An exposed β-strand poses an awkward chemical problem. Its backbone offers hydrogen bonds, but water already satisfies them, and a binder that takes water's place must also accommodate the greasy and charged side chains nearby. The target here, the molybdopterin binding motif (CinA N-terminal domain) from Lactobacillaceae, presented such a strand beside a helical surface.

Target sequence: MDYQKLITKLNKQHLTITAVESLTGGTFQSELVKVPEAGNTYLGGFITYATESKSKILGISEEFVDQYGVVGKLPATEMAIHARQILDTDISISFTGAAGPDKLEGYPVGTVFIGIADRRQSSAHEYHFNGDSSEIVTQACQQGIDLLLNY

Starting 80-residue minibinder: GRRYAPSNVKSVYFVNELPDGDIEVYEVLNKAPKLEDVVEGKIPEEVLALARIYKKHYNAKRVFVVYVYDGKYHIYEVEL

Folding the sequences together gives this model.
Amino acid sequence: MDYQKLITKLNKQHLTITAVESLTGGTFQSELVKVPEAGNTYLGGFITYATESKSKILGISEEFVDQYGVVGKLPATEMAIHARQILDTDISISFTGAAGPDKLEGYPVGTVFIGIADRRQSSAHEYHFNGDSSEIVTQACQQGIDLLLNY
Amino acid sequence: GRRYAPSNVKSVYFVNELPDGDIEVYEVLNKAPKLEDVVEGKIPEEVLALARIYKKHYNAKRVFVVYVYDGKYHIYEVEL
Repeated sequence: MDYQKLITKLNKQHLTITAVESLTGGTFQSELVKVPEAGNTYLGGFITYATESKSKILGISEEFVDQYGVVGKLPATEMAIHARQILDTDISISFTGAAGPDKLEGYPVGTVFIGIADRRQSSAHEYHFNGDSSEIVTQACQQGIDLLLNY
Repeated sequence: GRRYAPSNVKSVYFVNELPDGDIEVYEVLNKAPKLEDVVEGKIPEEVLALARIYKKHYNAKRVFVVYVYDGKYHIYEVEL
């Protein structure tokens, strides 16, 4: 994965980034900080693994979570928007989905939503990955890098 | 117009804040659409339901459906 390529891109553009991870459990951010210059662009981030941590840490309303859940395009977008706003970064990326062994909120195992937000735009991207939970997490992180490199 | 996301994405949407603060939302239909749906701007029922959710949640001024067909973007405003 090209975490170094991402940090180099962000440094050249003087852009800051945060991340908020549910299913990926901190894997994306752990790899990102291995890049020597990460401290210039990565301000820190969030691991909102449990449902209630999304409200308690990110400030996503309980009403939103009751209505839309924590997996989907809208939840992924809200996670990214709130994380970006809290740290006042230029860009945020979010990861939420069903890593297994059971489906989550009606979504089959392997369903992952990746949110991206900047100061004027947000988006959410749906993917279906094969494999066990570890393989799903690895693929999700790879896809997040690819999205950000093409941003 | 926006460049469509890579082929491995199952669905994608974009939420744009315009300079005046208005919100526009774009739902991109990545499934192999029928030519007639693209030409006529037909919007599936499940996408209409999603557009109503987007309009309410974002207080969106406009919601669009984007068909990607034959390397081109076909953009239709959803009447809500």

All structures and effects on binding described here were computed predictions, and none was measured.

In the starting model, the binder's first strand (residues 10 to 17) paired with target residues R120 to E126. Its second strand reached target K73, and its second helix lay against target F64, Y68, L74 and E78. Each variant was made from, and compared with, the best design up to that point, called the working design.

## Variant 1: E27->D

E27, on the binder's second strand, formed a salt bridge with target K73. Shortening it to aspartate made the modelled interaction much weaker. D27 still made the bridge, so the contacts did not readily explain the loss, though a shorter side chain may have reached the lysine with poorer geometry.

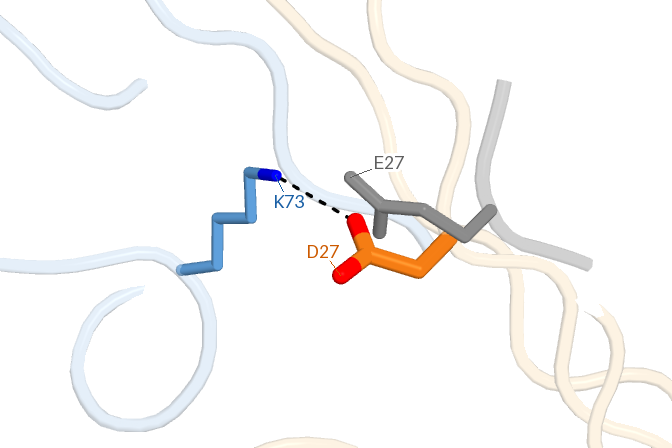
E27->D beside target K73, with the old side chain in gray, the new one in orange and the target in blue. Dashes in these pictures mark polar contacts in a single prediction; the text goes by what most predictions agree on, which may be fewer bonds.

## Variant 2: Y13->R

Y13, midway along the binder's first strand, touched target K73, L74, T77 and A124 and hydrogen-bonded to T77 and the A124 backbone. The predicted effect of arginine was strongly negative, and the binder could no longer be placed reliably. A positive charge probably sat badly between the target's lysine and leucine.

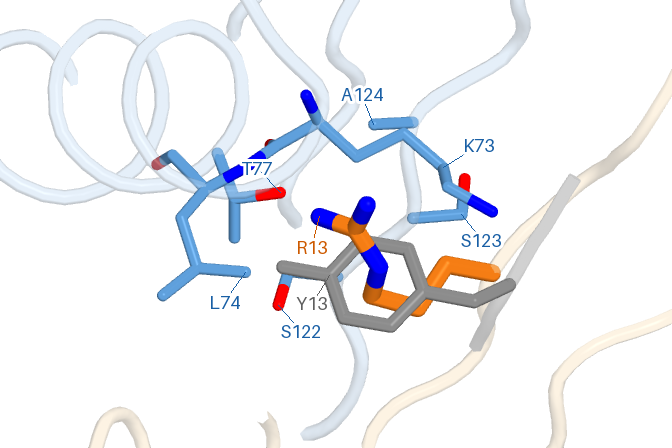
Y13->R overlaid on the earlier design's pose, near target K73, L74, T77 and A124.

## Variant 3: Y13->L

The same tyrosine became leucine, removing the ring and the hydroxyl that bonded to target T77. The modelled interaction got stronger, and this became the working design. L13 kept the K73 contact and the backbone bond to A124, while binder Y58 came to rest against target L74 and T77. A smaller nonpolar residue may have let the binder's helix settle closer.

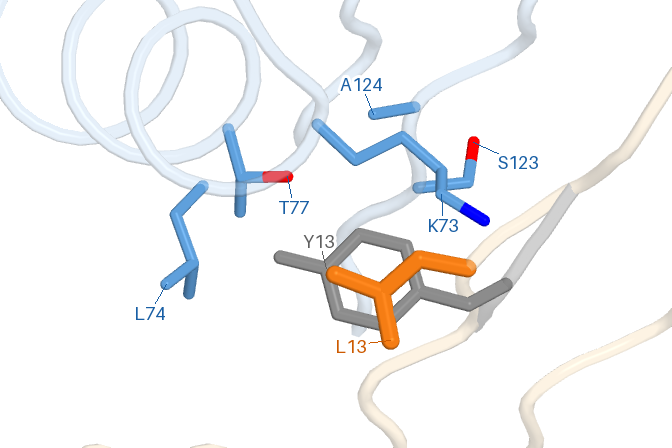
Y13->L among target K73, L74, T77 and A124.

## Variant 4: Y54->M

Y54, in the binder's second helix, leaned on target L74. Replacing it with methionine had a negative predicted effect. M54 found no lasting partner on the target, and binder Y58 lost its contact with target T77 while gaining a hydrogen bond to E78. The flexible chain likely filled this space less well than the ring.

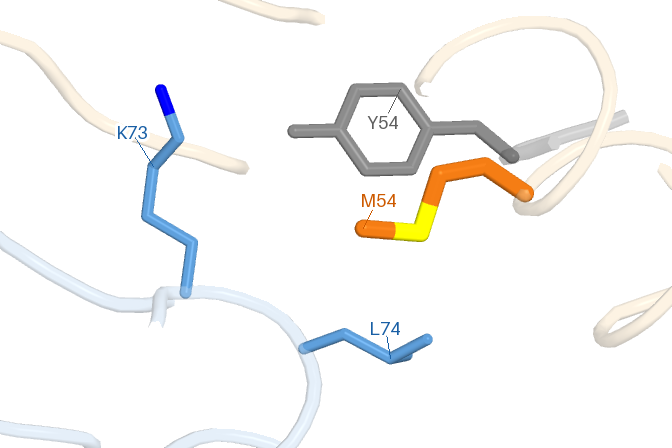
Y54->M near target K73 and L74.

## Variant 5: V9->L

Leucine replaced V9, a binder loop residue lying against target H125 and Y127. The modelled interaction stayed about the same, so valine remained. L9 touched only Y127, while binder N8 traded that tyrosine for target F129 and a backbone bond to H128. The gains and losses may have cancelled.

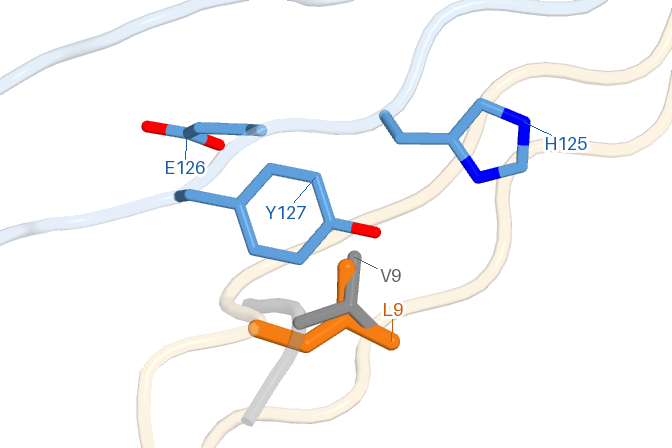
V9->L beside target H125, E126 and Y127.

## Variant 6: Y54->W

This mutation enlarged binder Y54, the neighbour of target L74, to tryptophan. The predicted effect was large and negative. W54 touched both L74 and K73, a reminder that extra contact need not mean a better fit. Taken with the methionine result, this suggested a space suited to tyrosine's size and shape.

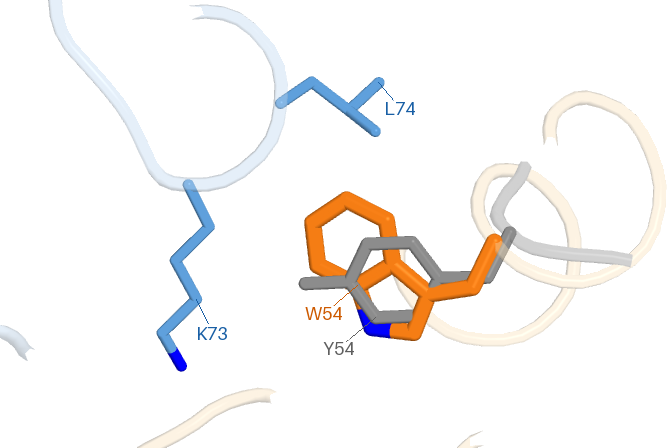
Y54->W against target K73 and L74.

## Variant 7: F14->Q

On the binder's first strand, F14 rested against target S123. With glutamine there, the modelled interaction grew stronger, and the mutation was carried forward. Q14 hydrogen-bonded to target Q121, and elsewhere binder K31 gained a salt bridge with target E126. An amide plausibly suited this polar stretch better than a hydrophobic ring did.

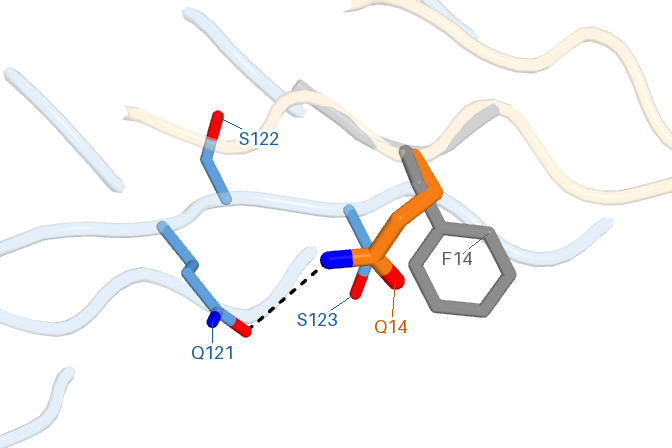
F14->Q alongside target Q121, S122 and S123.

## Variant 8: K31->D and Y58->F

Binder loop residue K31, salt-bridged to target E126, became aspartate, while helix residue Y58, touching target L74, became phenylalanine. Their joint predicted effect was positive, and both entered the working design. D31 lost the bridge and only grazed target H128, while F58 contacted both L74 and T77. Dropping the hydroxyl may have improved packing, but neither mutation was tested alone, so neither could be credited.

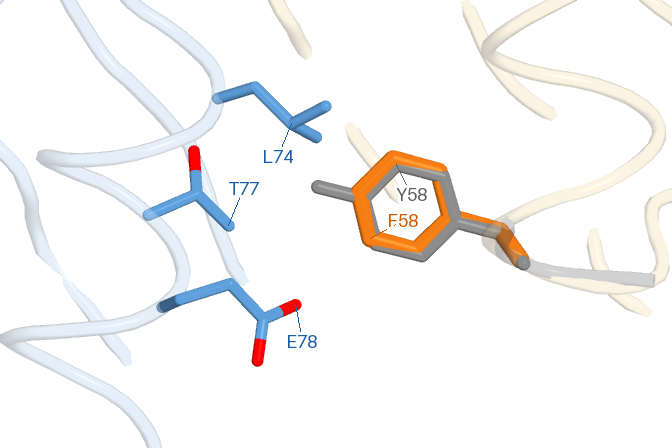
Y58->F with target L74, T77 and E78.

## Variant 9: N8->D and K10->V

Aspartate replaced binder loop residue N8, which touched target Y127, and valine replaced strand residue K10, which lay along target E126 and H128. The predicted effect was roughly neutral, and neither was kept. D8 made only glancing contacts, whereas V10 retained the backbone bond to E126 and added Y127 to its neighbours. One change may have offset the other.

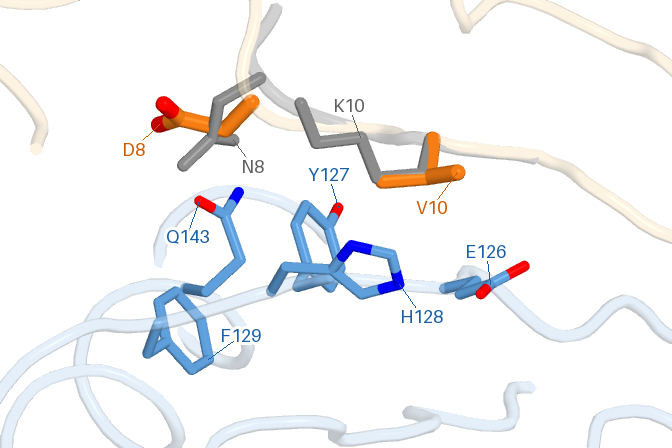
N8->D and K10->V near target E126, Y127 and H128.

## Variant 10: H57->E

H57, in the binder's second helix, sat against target F64 and L74 and hydrogen-bonded to E78. Glutamate left the modelled interaction far weaker, with no dependable arrangement of the complex. It probably put a negative charge beside the target's E78 while removing a ring that had covered nonpolar surface.

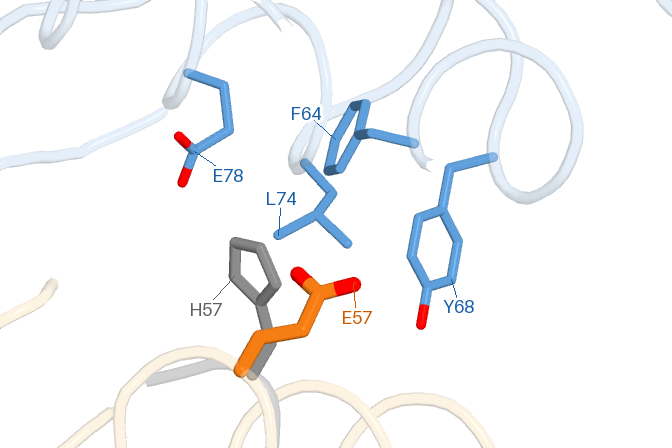
H57->E overlaid on the earlier design's pose, with target F64, Y68, L74 and E78.

## Variant 11: E27->W

Binder E27, the salt-bridge partner of target K73, was changed to tryptophan. The modelled interaction weakened sharply. W27 lay against the lysine but could not form an ion pair with it. Since aspartate had also fared badly, the position seemed to need glutamate's charge and reach together.

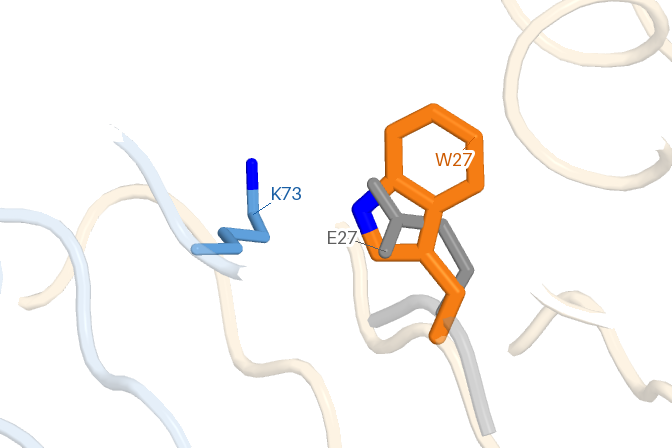
E27->W next to target K73.

## Variant 12: V12->K

Lysine took the place of V12, which touched target H125 from the binder's first strand. The predicted effect was negative. K12 still touched H125, so the contacts offered no explanation. One possibility is that valine, a β-branched residue that favors strands, held the pairing segment in shape better.

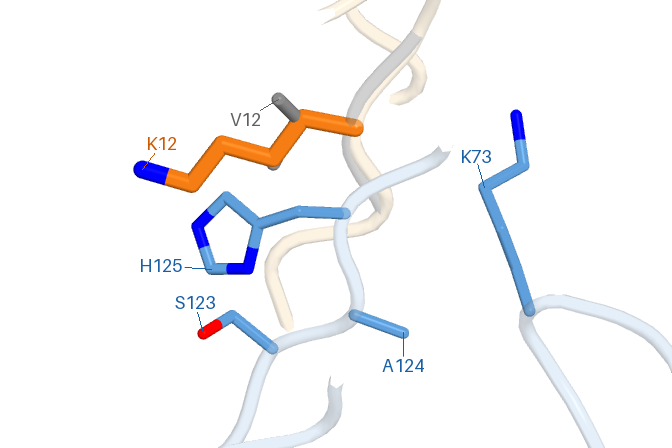
V12->K near target K73, S123, A124 and H125.

## Variant 13: E17->S

At the end of the binder's first strand, E17 lay against target R120 and shared a backbone hydrogen bond with it. Serine left the modelled interaction essentially unchanged and was not adopted. S17 preserved that bond and added one from its side chain to the R120 backbone, suggesting that the negative charge was dispensable.

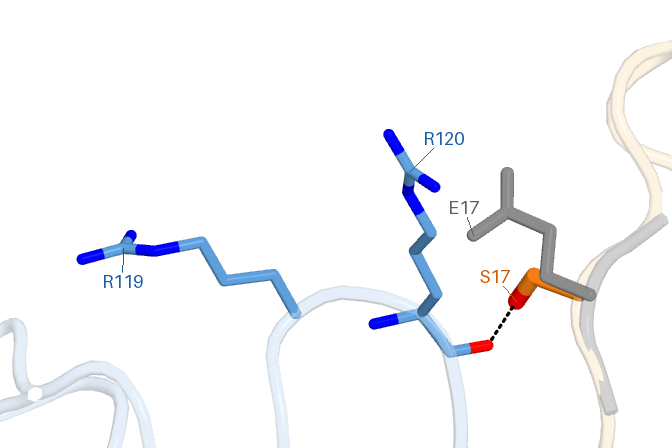
E17->S beside target R119 and R120.

## Variant 14: P19->E

P19 sat in a binder loop with no consistent target contact. Glutamate made little predicted difference, and proline stayed. E19 only brushed target R120, probably remaining mostly in solvent. New contacts elsewhere, from binder R3 to target Y151 and binder L18 to target R120, brought no evident benefit.

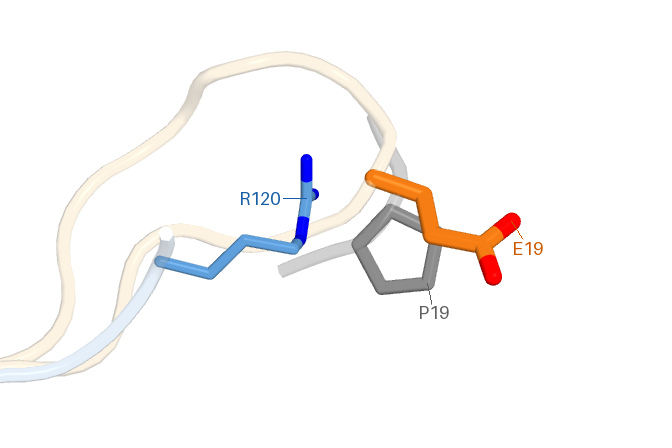
P19->E near target R120.

## Variant 15: N16->A and H57->E

Binder strand residue N16, which touched target Q121, became alanine, and H57, the partner of target F64, L74 and E78, again became glutamate. The pair had a strongly negative predicted effect. A16 hardly reached the target, and E57 left histidine's partners to hydrogen-bond with target Y68. H57->E alone had been enough for a large loss, so the alanine's contribution remained unknown.

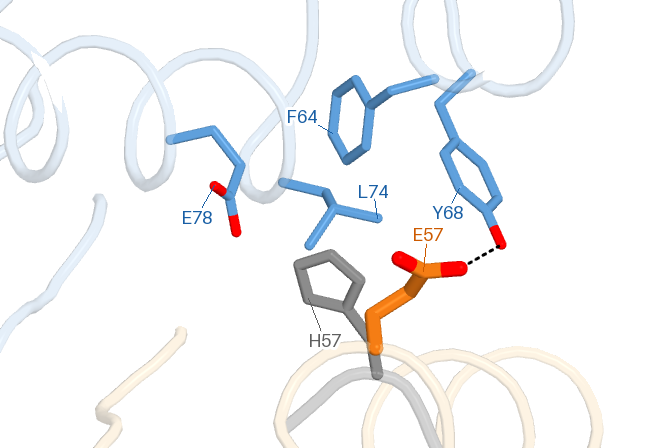
H57->E among target F64, Y68, L74 and E78.

## Variant 16: I53->L

I53, on the binder's second helix, contacted the ring of target Y68. With leucine, the modelled interaction held about level, and the working design kept isoleucine. L53 made the same contact, suggesting that this spot accepted either branching pattern.

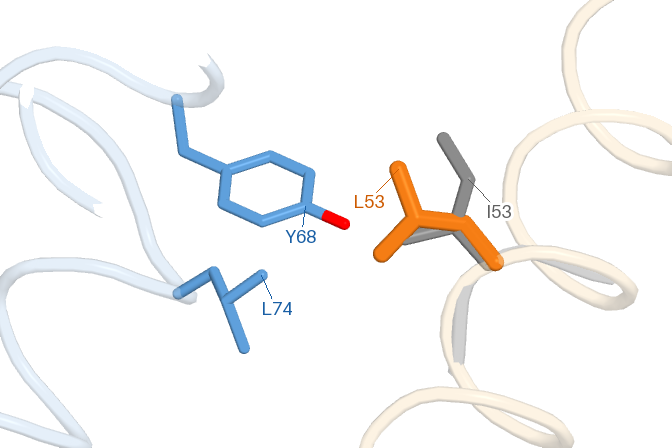
I53->L with target Y68 and L74.

## Variant 17: L13->I

In the working design, L13 touched target K73 and L74. Swapping it for isoleucine had no appreciable predicted effect, so leucine stayed. I13 exchanged the L74 contact for one with target A124 and maintained the backbone pairing. Either medium-sized nonpolar side chain appeared to fit.

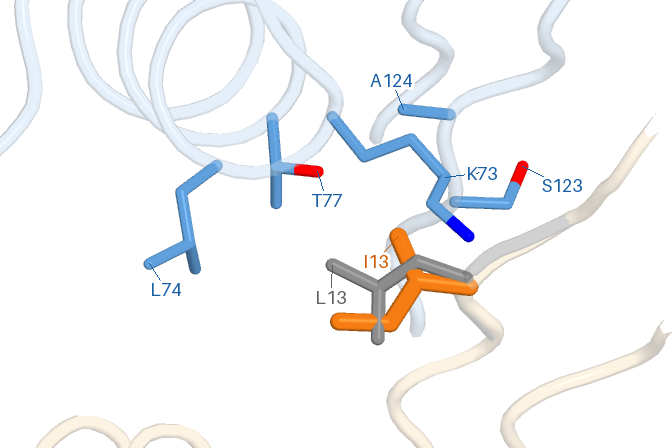
L13->I amid target K73, L74, T77 and A124.

## Variant 18: L13->Q and Q14->N

Glutamine replaced binder L13, next to target K73 and L74, and asparagine replaced Q14, which by then hydrogen-bonded to the target's S122 backbone. The modelled interaction became much weaker, and the binder's position was too uncertain to assign contacts. A polar residue at 13 may have been costly, as arginine had been, but shortening residue 14 could also have contributed.

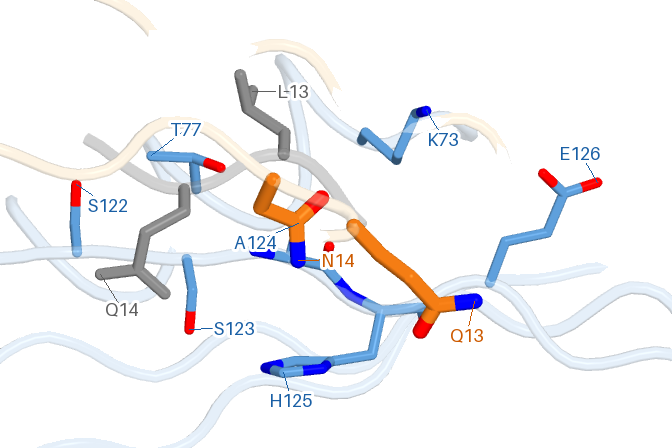
L13->Q and Q14->N overlaid on the earlier design's pose, near target K73, T77 and S122 to E126.

## What the predictions favored

The best design was variant 8, which carried Y13->L, F14->Q, K31->D and Y58->F. Its modelled interaction was much stronger than that of the start, and its interface was predicted with confidence.

Final sequence: GRRYAPSNVKSVLQVNELPDGDIEVYEVLNDAPKLEDVVEGKIPEEVLALARIYKKHFNAKRVFVVYVYDGKYHIYEVEL

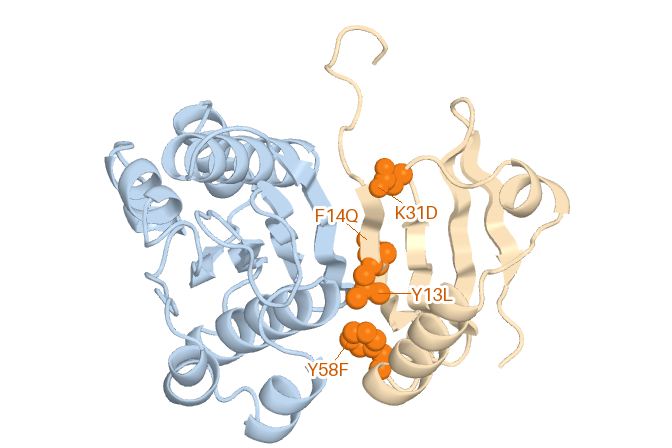
The final complex, with the target in pale blue, the binder in pale orange and side chains that differ from the start as orange spheres.

The favored interface rested on backbone pairing from binder residues 10, 11, 13, 15 and 17 to target E126, A124, S122 and R120. Along that binder strand, the predictions preferred valine to lysine at 12, leucine or isoleucine at 13, and glutamine to phenylalanine at 14. Target K73 was best served by glutamate at binder position 27, alongside a hydrogen bond from binder S11.

On the binder's helix, the predictions favored histidine at 57, which covered target F64 and L74 while bonding to E78. They also favored tyrosine at 54, although it was not a steady contact in the final model. Isoleucine or leucine served at 53. Phenylalanine at 58 covered target L74 and T77, with a predicted benefit seen only together with K31->D. The mutations tried at binder positions 8, 9, 10, 17 and 19 mattered little.

The predictions argued against arginine or a bulky tyrosine at 13, the combination of Q13 and N14, an acid at 57, methionine or tryptophan at 54, and giving up either length or charge at 27.